Side-chain swaps in a minibinder against a CRISPR-associated protein

The starting design is a 74-residue minibinder that lays its second and third helices against a CRISPR-associated protein (Cas_Cas02710) from an unclassified Pelotomaculum.

Target: MNNDQIAQKSVTLLSPLGLSPGLLYSALMTIKPQRLVLLTSAEGEHSLAEIIRRADYRGPVEVVRVDDPFNCFNQAGQKVDEVLDLIGRGPCVVNITGGTTALQFIIQRAGSALENRGVQVHYAALIDRRDVQAQKDDPWVVGELVRVM

Starting design: MVAELIKRLMEKLWEEAKEYKKENGGDSDESAFTFLRIIFFLLARKNFKKFSEEELEKLFRAYDKFRQKFLRDY

The two are predicted to dock like this:
Amino acid sequence: MNNDQIAQKSVTLLSPLGLSPGLLYSALMTIKPQRLVLLTSAEGEHSLAEIIRRADYRGPVEVVRVDDPFNCFNQAGQKVDEVLDLIGRGPCVVNITGGTTALQFIIQRAGSALENRGVQVHYAALIDRRDVQAQKDDPWVVGELVRVM
Amino acid sequence: MVAELIKRLMEKLWEEAKEYKKENGGDSDESAFTFLRIIFFLLARKNFKKFSEEELEKLFRAYDKFRQKFLRDY
Repeated sequence: MNNDQIAQKSVTLLSPLGLSPGLLYSALMTIKPQRLVLLTSAEGEHSLAEIIRRADYRGPVEVVRVDDPFNCFNQAGQKVDEVLDLIGRGPCVVNITGGTTALQFIIQRAGSALENRGVQVHYAALIDRRDVQAQKDDPWVVGELVRVM
Repeated sequence: MVAELIKRLMEKLWEEAKEYKKENGGDSDESAFTFLRIIFFLLARKNFKKFSEEELEKLFRAYDKFRQKFLRDY
């Protein structure tokens, strides 16, 4: 068993979930994480069950909720702490795409805090080159995974 | 001082975004969004340890305003 196989088996995906389900779907299909930690709102969470089903994802799912995904900057400290507690010290992939800018503020702060704890963190982006209407009409098309770091 | 650094980061982001659009004019607006997020992440990450939490929030809010304007104008 080599280092790549060990990292894949234990990797946690940290991702936002907004109102567009396709980016998380693509992340699950390409990264195939063993655990999923999501930052979302009650409204964004509505699509989670279908995303999980479509991706045939069978691992644990942990949800960290914010009140207002467009203006949750003041919740950031608390939500970063919650994310760190859920993830612990296992290797992590952070999805820097999707969600609102405020959700990404929390996500990327959590990634930095995990790095400061010595956690192996990778940052990934999911690209869907189709226009917005095509993505809305059929979100279940696997996009491109770009490993940013 | 921090405000000036944020302004410089946004100017750099603007130049990178214009170059991306010129080289990739056939790509959708959603691809441009993803590319902008990647560039912003790379620029902002260099400053995560230098900025306080309040300064980081200002940086992300500045990015959000830039992104809205960029999409409206291009």

On binder helix 2, Ile38, Phe41 and Leu42 cover a largely hydrophobic target patch including Ile96, Tyr123, Ala125, Val148 and Met149. Helix 3 lies across the target's Phe73, Thr101, Phe105 and Arg109, while binder Ser28 meets the target loop around Arg129. Throughout, residues numbered up to 67 are the binder's, and higher ones the target's. All structures and binding changes here are computed predictions, not observations.

Trial 1. What does M1S+R45K do to the starting design? Prediction: computed binding goes up, and both swaps are kept. Lys45 on helix 2 preserves arginine's salt bridge to target Glu115 and its packing against Tyr123 and Met149. Position 1 has no lasting target contact either way, so the contacts do not explain the gain.

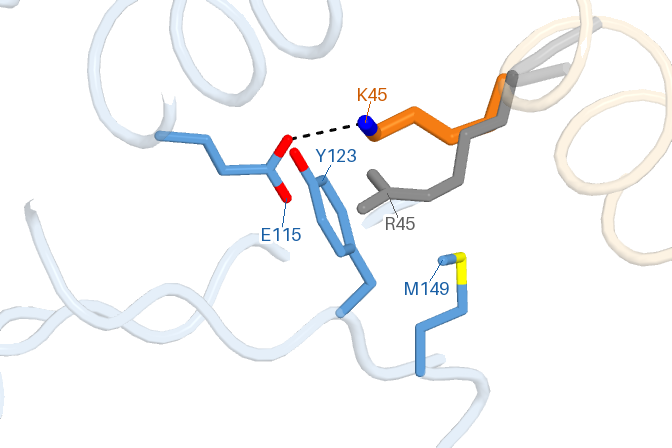
R45K beside Glu115, Tyr123 and Met149, with the old side chain gray, the new one orange and target residues blue. Only one of the repeated predictions is pictured each time, with dashes for its possible hydrogen bonds; only those that persist from model to model count as bonds in the text.

Trial 2. How does K45R+R61Y compare with the best design so far? Prediction: computed binding goes down sharply. Arg45 still pairs with target Glu115 but loses Tyr123, while Tyr61 on helix 3 rests on Phe73 as arginine does. These modest differences leave the size of the drop unexplained.

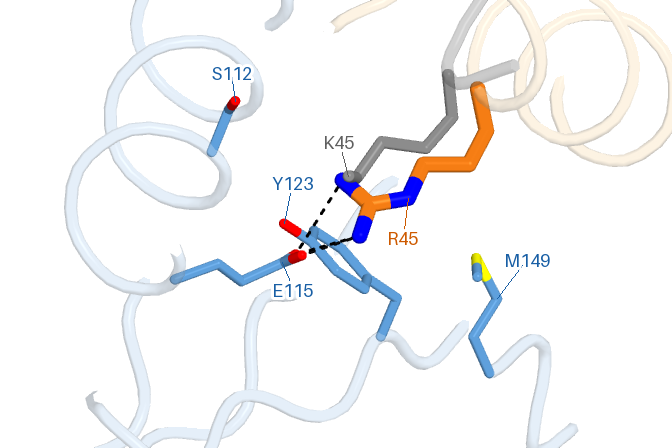
K45R with target Ser112, Glu115, Tyr123 and Met149.

Trial 3. What follows from E30S+F48M, at opposite ends of helix 2? Prediction: the pair is predicted to stabilize the complex and is carried forward. Where Glu30 leans on target Val132, Ser30 hydrogen-bonds to Gln135 and the Asp128 backbone, and neighbouring binder Asp29 gains a bond to the Val132 backbone. Met48 only grazes Gln108 and Ser112, which phenylalanine covers. A small polar residue at 30 may let the helix settle against the target loop, though neither swap is tested alone.

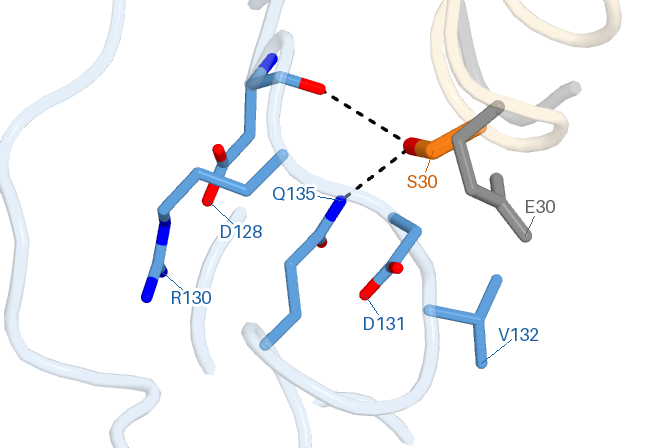
E30S near target Asp128, Val132 and Gln135.

Trial 4. And S30K+I38L? Prediction: predicted affinity decreases greatly. Lys30 trades serine's hydrogen bonds for contact with target Val132, and binder Ser28 and Asp29 lose their bonds to the target backbone. Leu38 keeps Ala125 but loses Val148. Either lysine's length or leucine's different branching could spoil the fit.

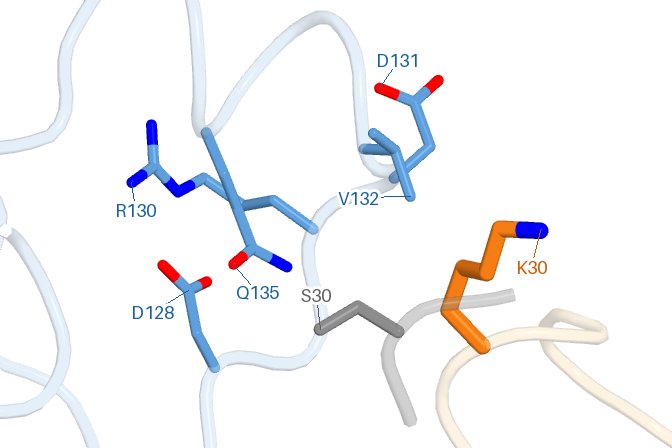
S30K near target Asp128, Val132 and Gln135.

Trial 5. How does the complex respond to S28Y+F41E? Prediction: the swaps are computed to be highly unfavorable. The binder cannot be placed reliably, so its new contacts are unknown. Phe41 normally sits among target Ile96, Tyr123, Val148 and Met149, where burying a carboxylate would probably be costly. Tyrosine may also be too bulky for Ser28's place beside the Arg129 backbone.

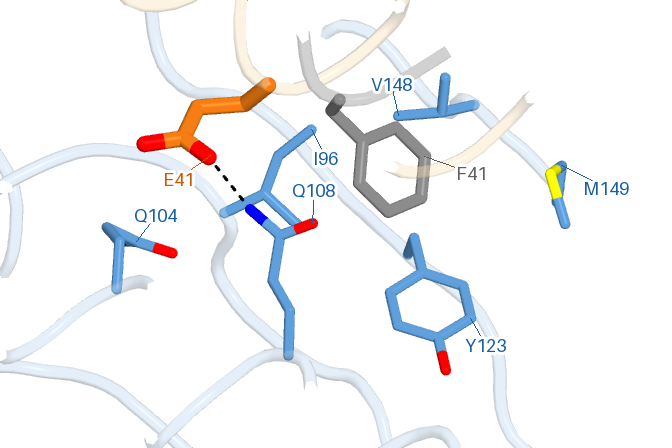
F41E with target Ile96, Tyr123, Val148 and Met149.

Trial 6. What happens when E53I+E57F replaces two acids on helix 3? Prediction: computed binding goes far down. Ile53 touches target Phe105 and Arg109 but cannot form glutamate's salt bridge to Arg109. Phe57 meets Phe73 and Phe105, as Glu57 already does, and binder Asp29 lets go of Val132. The added hydrophobic surface apparently fails to repay the lost polar contacts.

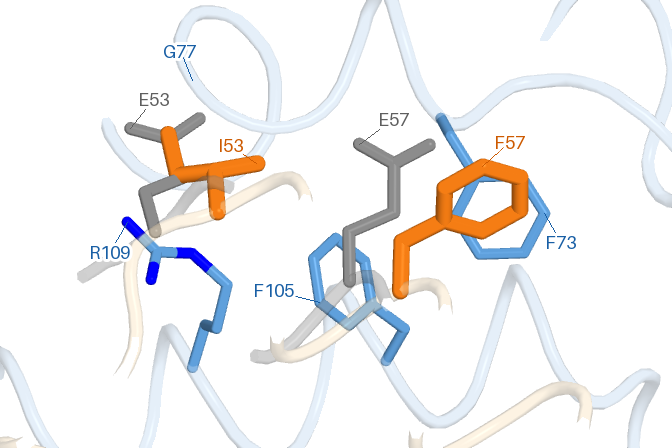
E53I+E57F with target Phe73, Phe105 and Arg109.

Trial 7. What about D29V+S30P at the start of helix 2? Prediction: computed binding is about unchanged, and the pair is not kept. Val29 gives up aspartate's hold on target Val132, and Pro30 exchanges serine's hydrogen bonds for packing against Asp131, Val132 and Gln135. Proline often suits a helix's first turn, and its packing may offset those losses.

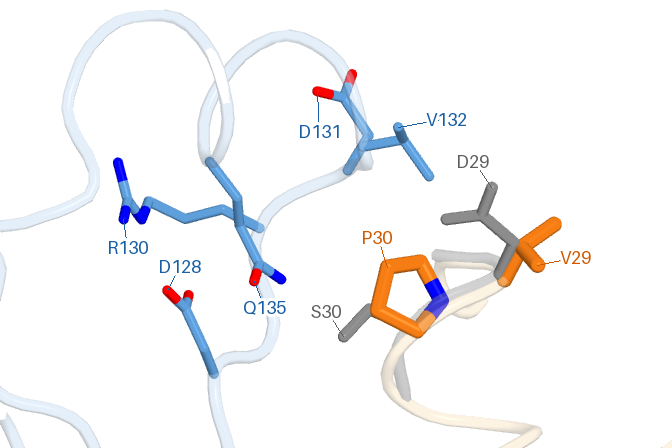
D29V+S30P with target Asp131, Val132 and Gln135.

Trial 8. Where does R37Q+F60K take the design? Prediction: it is predicted to destabilize the complex severely. No trustworthy bound arrangement emerges. Before the swaps, Arg37 hydrogen-bonds to the backbone of target Gly98 and Gly99, and Phe60 lies against Thr101, Phe105 and Gln108. Lysine is plausibly a poor substitute for that ring, but the two effects cannot be separated.

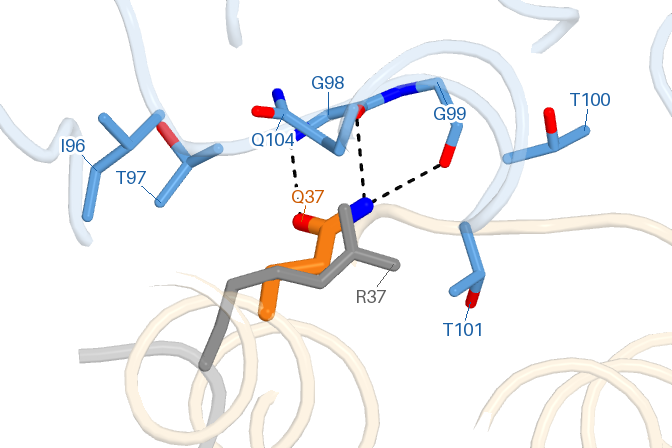
R37Q beside target Ile96, Thr97, Gly98 and Gly99.

Trial 9. How does S30R+R37V fare? Prediction: predicted affinity decreases. Arg30 rests on target Asp131 and Val132 without serine's hydrogen bonds, and Val37 loses the glycine bonds, only brushing Ile96 and Thr97. As with Lys30, binder Ser28 and Asp29 lose their hydrogen bonds too, suggesting that long, positive side chains fit poorly at 30.

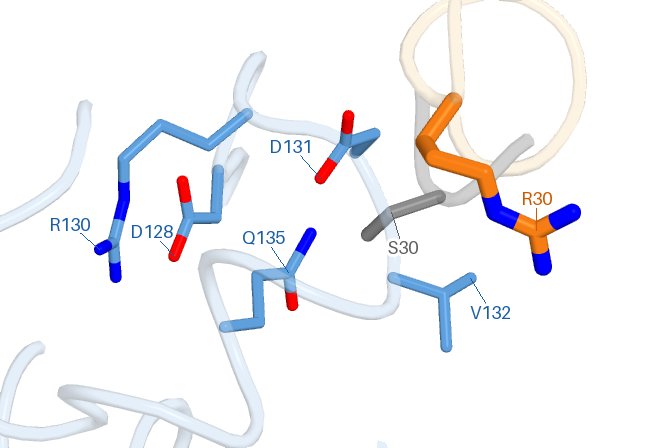
S30R near target Asp128, Asp131 and Val132.

Trial 10. What is the effect of F41L+R67M? Prediction: the pair is predicted to diminish binding greatly. Leu41 retains target Ile96 but loses Gln108, Tyr123, Val148 and Met149, whereas position 67 gives up only a faint contact with Thr101. Hydrophobicity alone seems insufficient at 41, where the ring's breadth probably matters.

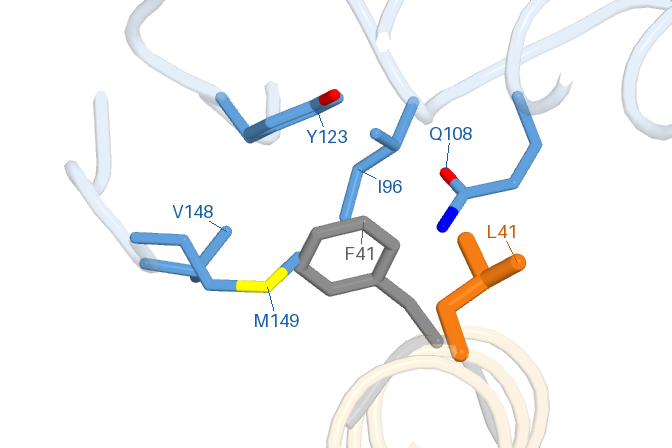
F41L with target Ile96, Gln108, Tyr123, Val148 and Met149.

Trial 11. What comes of R37N+E53M? Prediction: predicted affinity holds roughly level, and the best design so far stands. Asn37 loses the bonds to the target glycines and just skims Ile96. Met53 stays against Arg109 without a salt bridge. Neither polar interaction therefore appears indispensable, which cautions against blaming trial 6 on the salt bridge alone.

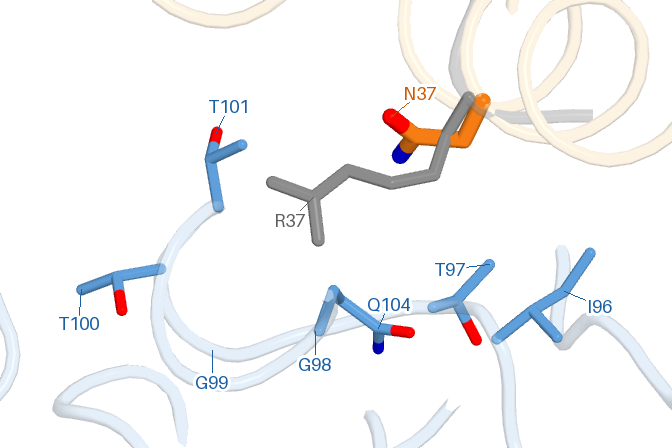
R37N beside target Ile96, Gly98 and Gly99.

Trial 12. And F41P+E53Q? Prediction: computed binding goes down steeply. The binder shifts, and Pro41 keeps target Ile96 and makes a backbone hydrogen bond to Gln108, but leaves Tyr123, Val148 and Met149. Gln53 still holds Arg109, now by a hydrogen bond. Losing the ring and placing proline mid-helix is the likelier cause.

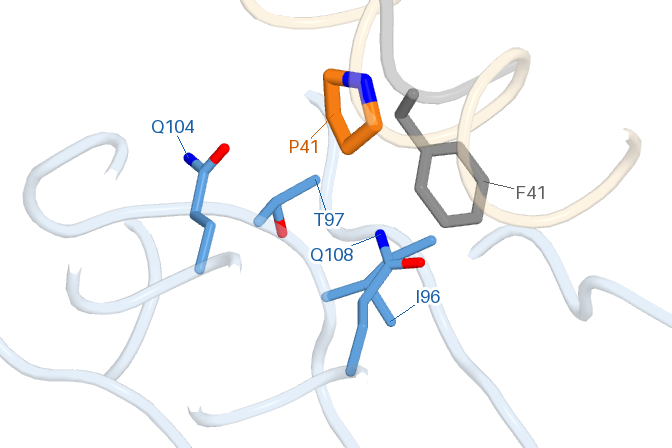
F41P with target Ile96 and Gln108, the old binder laid onto the new pose.

Trial 13. What should we expect from R37K+E53R? Prediction: the combination is computed to be unfavorable. Lys37 lies loosely along target residues Ile96 to Gly99 without arginine's hydrogen bonds. Arg53 puts a positive charge beside Arg109, probably turning attraction into repulsion.

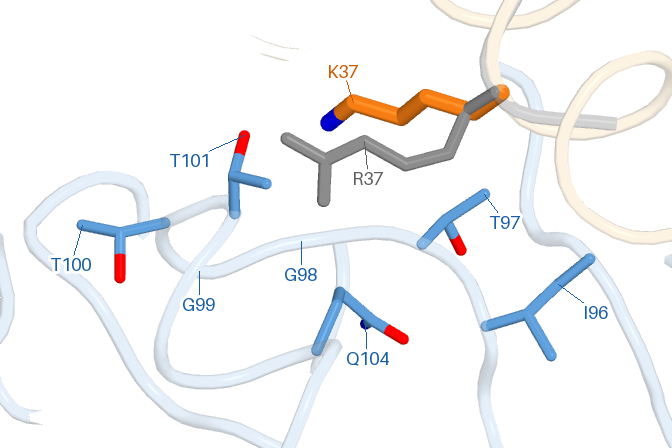
R37K beside target Ile96, Thr97, Gly98 and Gly99.

Trial 14. How does the design take S28A+R61T? Prediction: predicted affinity decreases by a wide margin. Lacking a hydroxyl, Ala28 loses the bond to the target Arg129 backbone, along with the Asp131 contact. Thr61 loses arginine's hydrogen bond to Asn71 and scarcely reaches Phe73. Both shortened side chains may contribute.

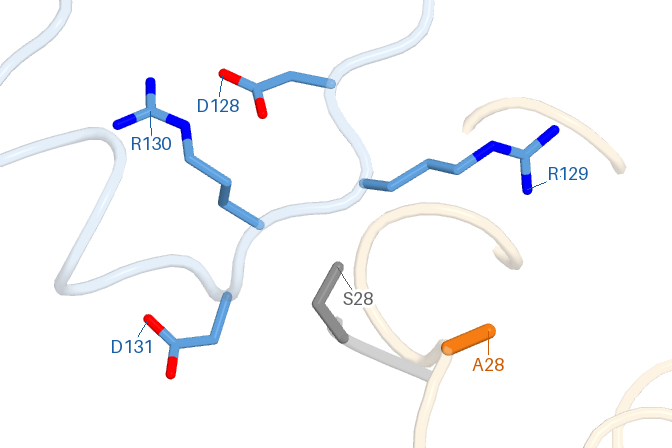
S28A with target Asp128, Arg129, Arg130 and Asp131.

Trial 15. What does D29Y+Y63V bring? Prediction: it is predicted to diminish binding strongly. Tyr29 loses target Val132, Val63 loses a light touch on Thr101, and binder Ser28 and Ser30 release the target loop's backbone. Since trial 7 tolerates losing Asp29, tyrosine's bulk at 29 or the missing ring at 63 is the more plausible cause.

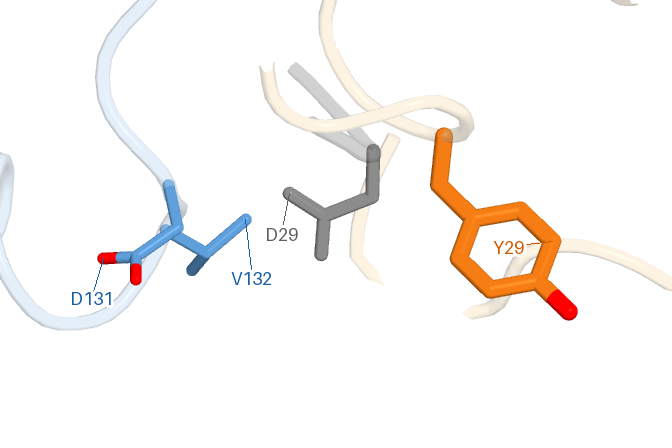
D29Y with target Asp131 and Val132.

Trial 16. How about R37H+M48Y? Prediction: computed binding goes down. His37 hydrogen-bonds to the backbone of target Ile96 instead of the glycines, and Tyr48 turns methionine's light contacts into a bond to Gln108 and packing on Ser112. Binder Asp29 loses Val132, but the contacts offer no clear explanation.

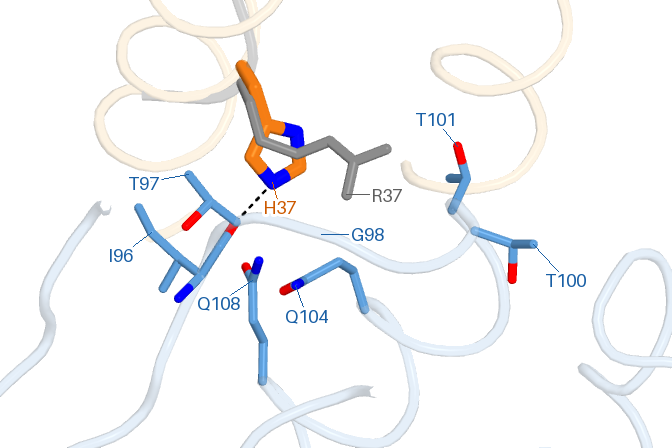
R37H beside target Ile96, Thr97 and Gln104.

Trial 17. What happens with R37E+F60W? Prediction: the pair is predicted to boost binding and is kept. Glu37 loses target Gly99 but still bonds to the Gly98 backbone and rests on Thr97. Trp60 keeps phenylalanine's partners and adds Gln104, while binder Lys45 gains hydrogen bonds to Ser112 and Tyr123. The larger ring may fill its site better, and a carboxylate can accept a backbone amide's hydrogen bond, but neither swap can be credited alone.

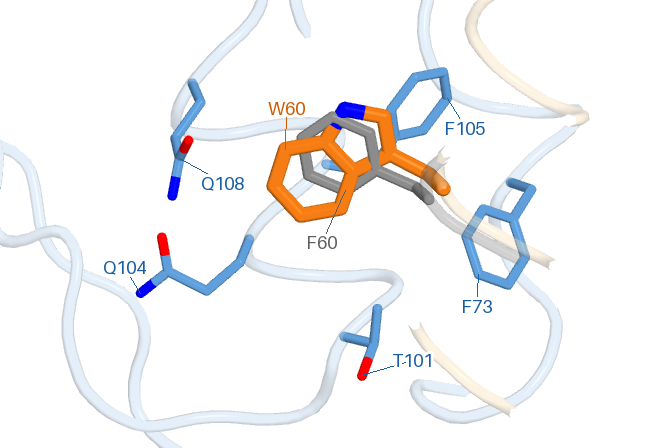
F60W with target Thr101, Gln104, Phe105 and Gln108.

The best design overall carries M1S+E30S+R37E+R45K+F48M+F60W. Its predicted affinity is far above the starting design's, and its interface is modelled with confidence.

Final design: SVAELIKRLMEKLWEEAKEYKKENGGDSDSSAFTFLEIIFFLLAKKNMKKFSEEELEKLWRAYDKFRQKFLRDY

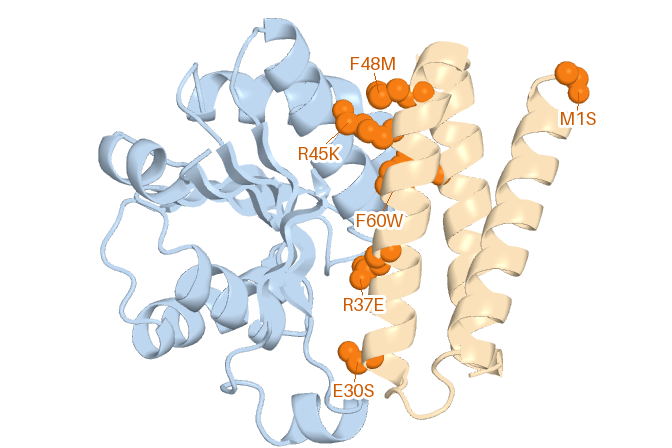
The whole final complex, target pale blue and binder pale orange, with side chains that differ from the start as orange spheres.

What, then, does this target want? With swaps always paired, each preference is an inference. The predictions favor broad aromatic rings at two binder positions: phenylalanine at 41 over the patch from Ile96 to Met149, and tryptophan at 60 against the helix bearing Phe105. Near Phe41, they favor Ile38 on Val148 and Lys45 paired with Glu115. At the target loop they favor small hydrogen-bonding residues, Ser28 and Ser30, with proline tolerated at 30. Position 37 need not be positive, and does best as glutamate alongside Trp60. On helix 3, they favor keeping Glu53, Glu57, Arg61 and Tyr63.

The predictions disfavor designs that remove the ring at 41 or 60, put long positive side chains at 30, replace Ser28, place tyrosine at 29, or face target Arg109 with another positive charge.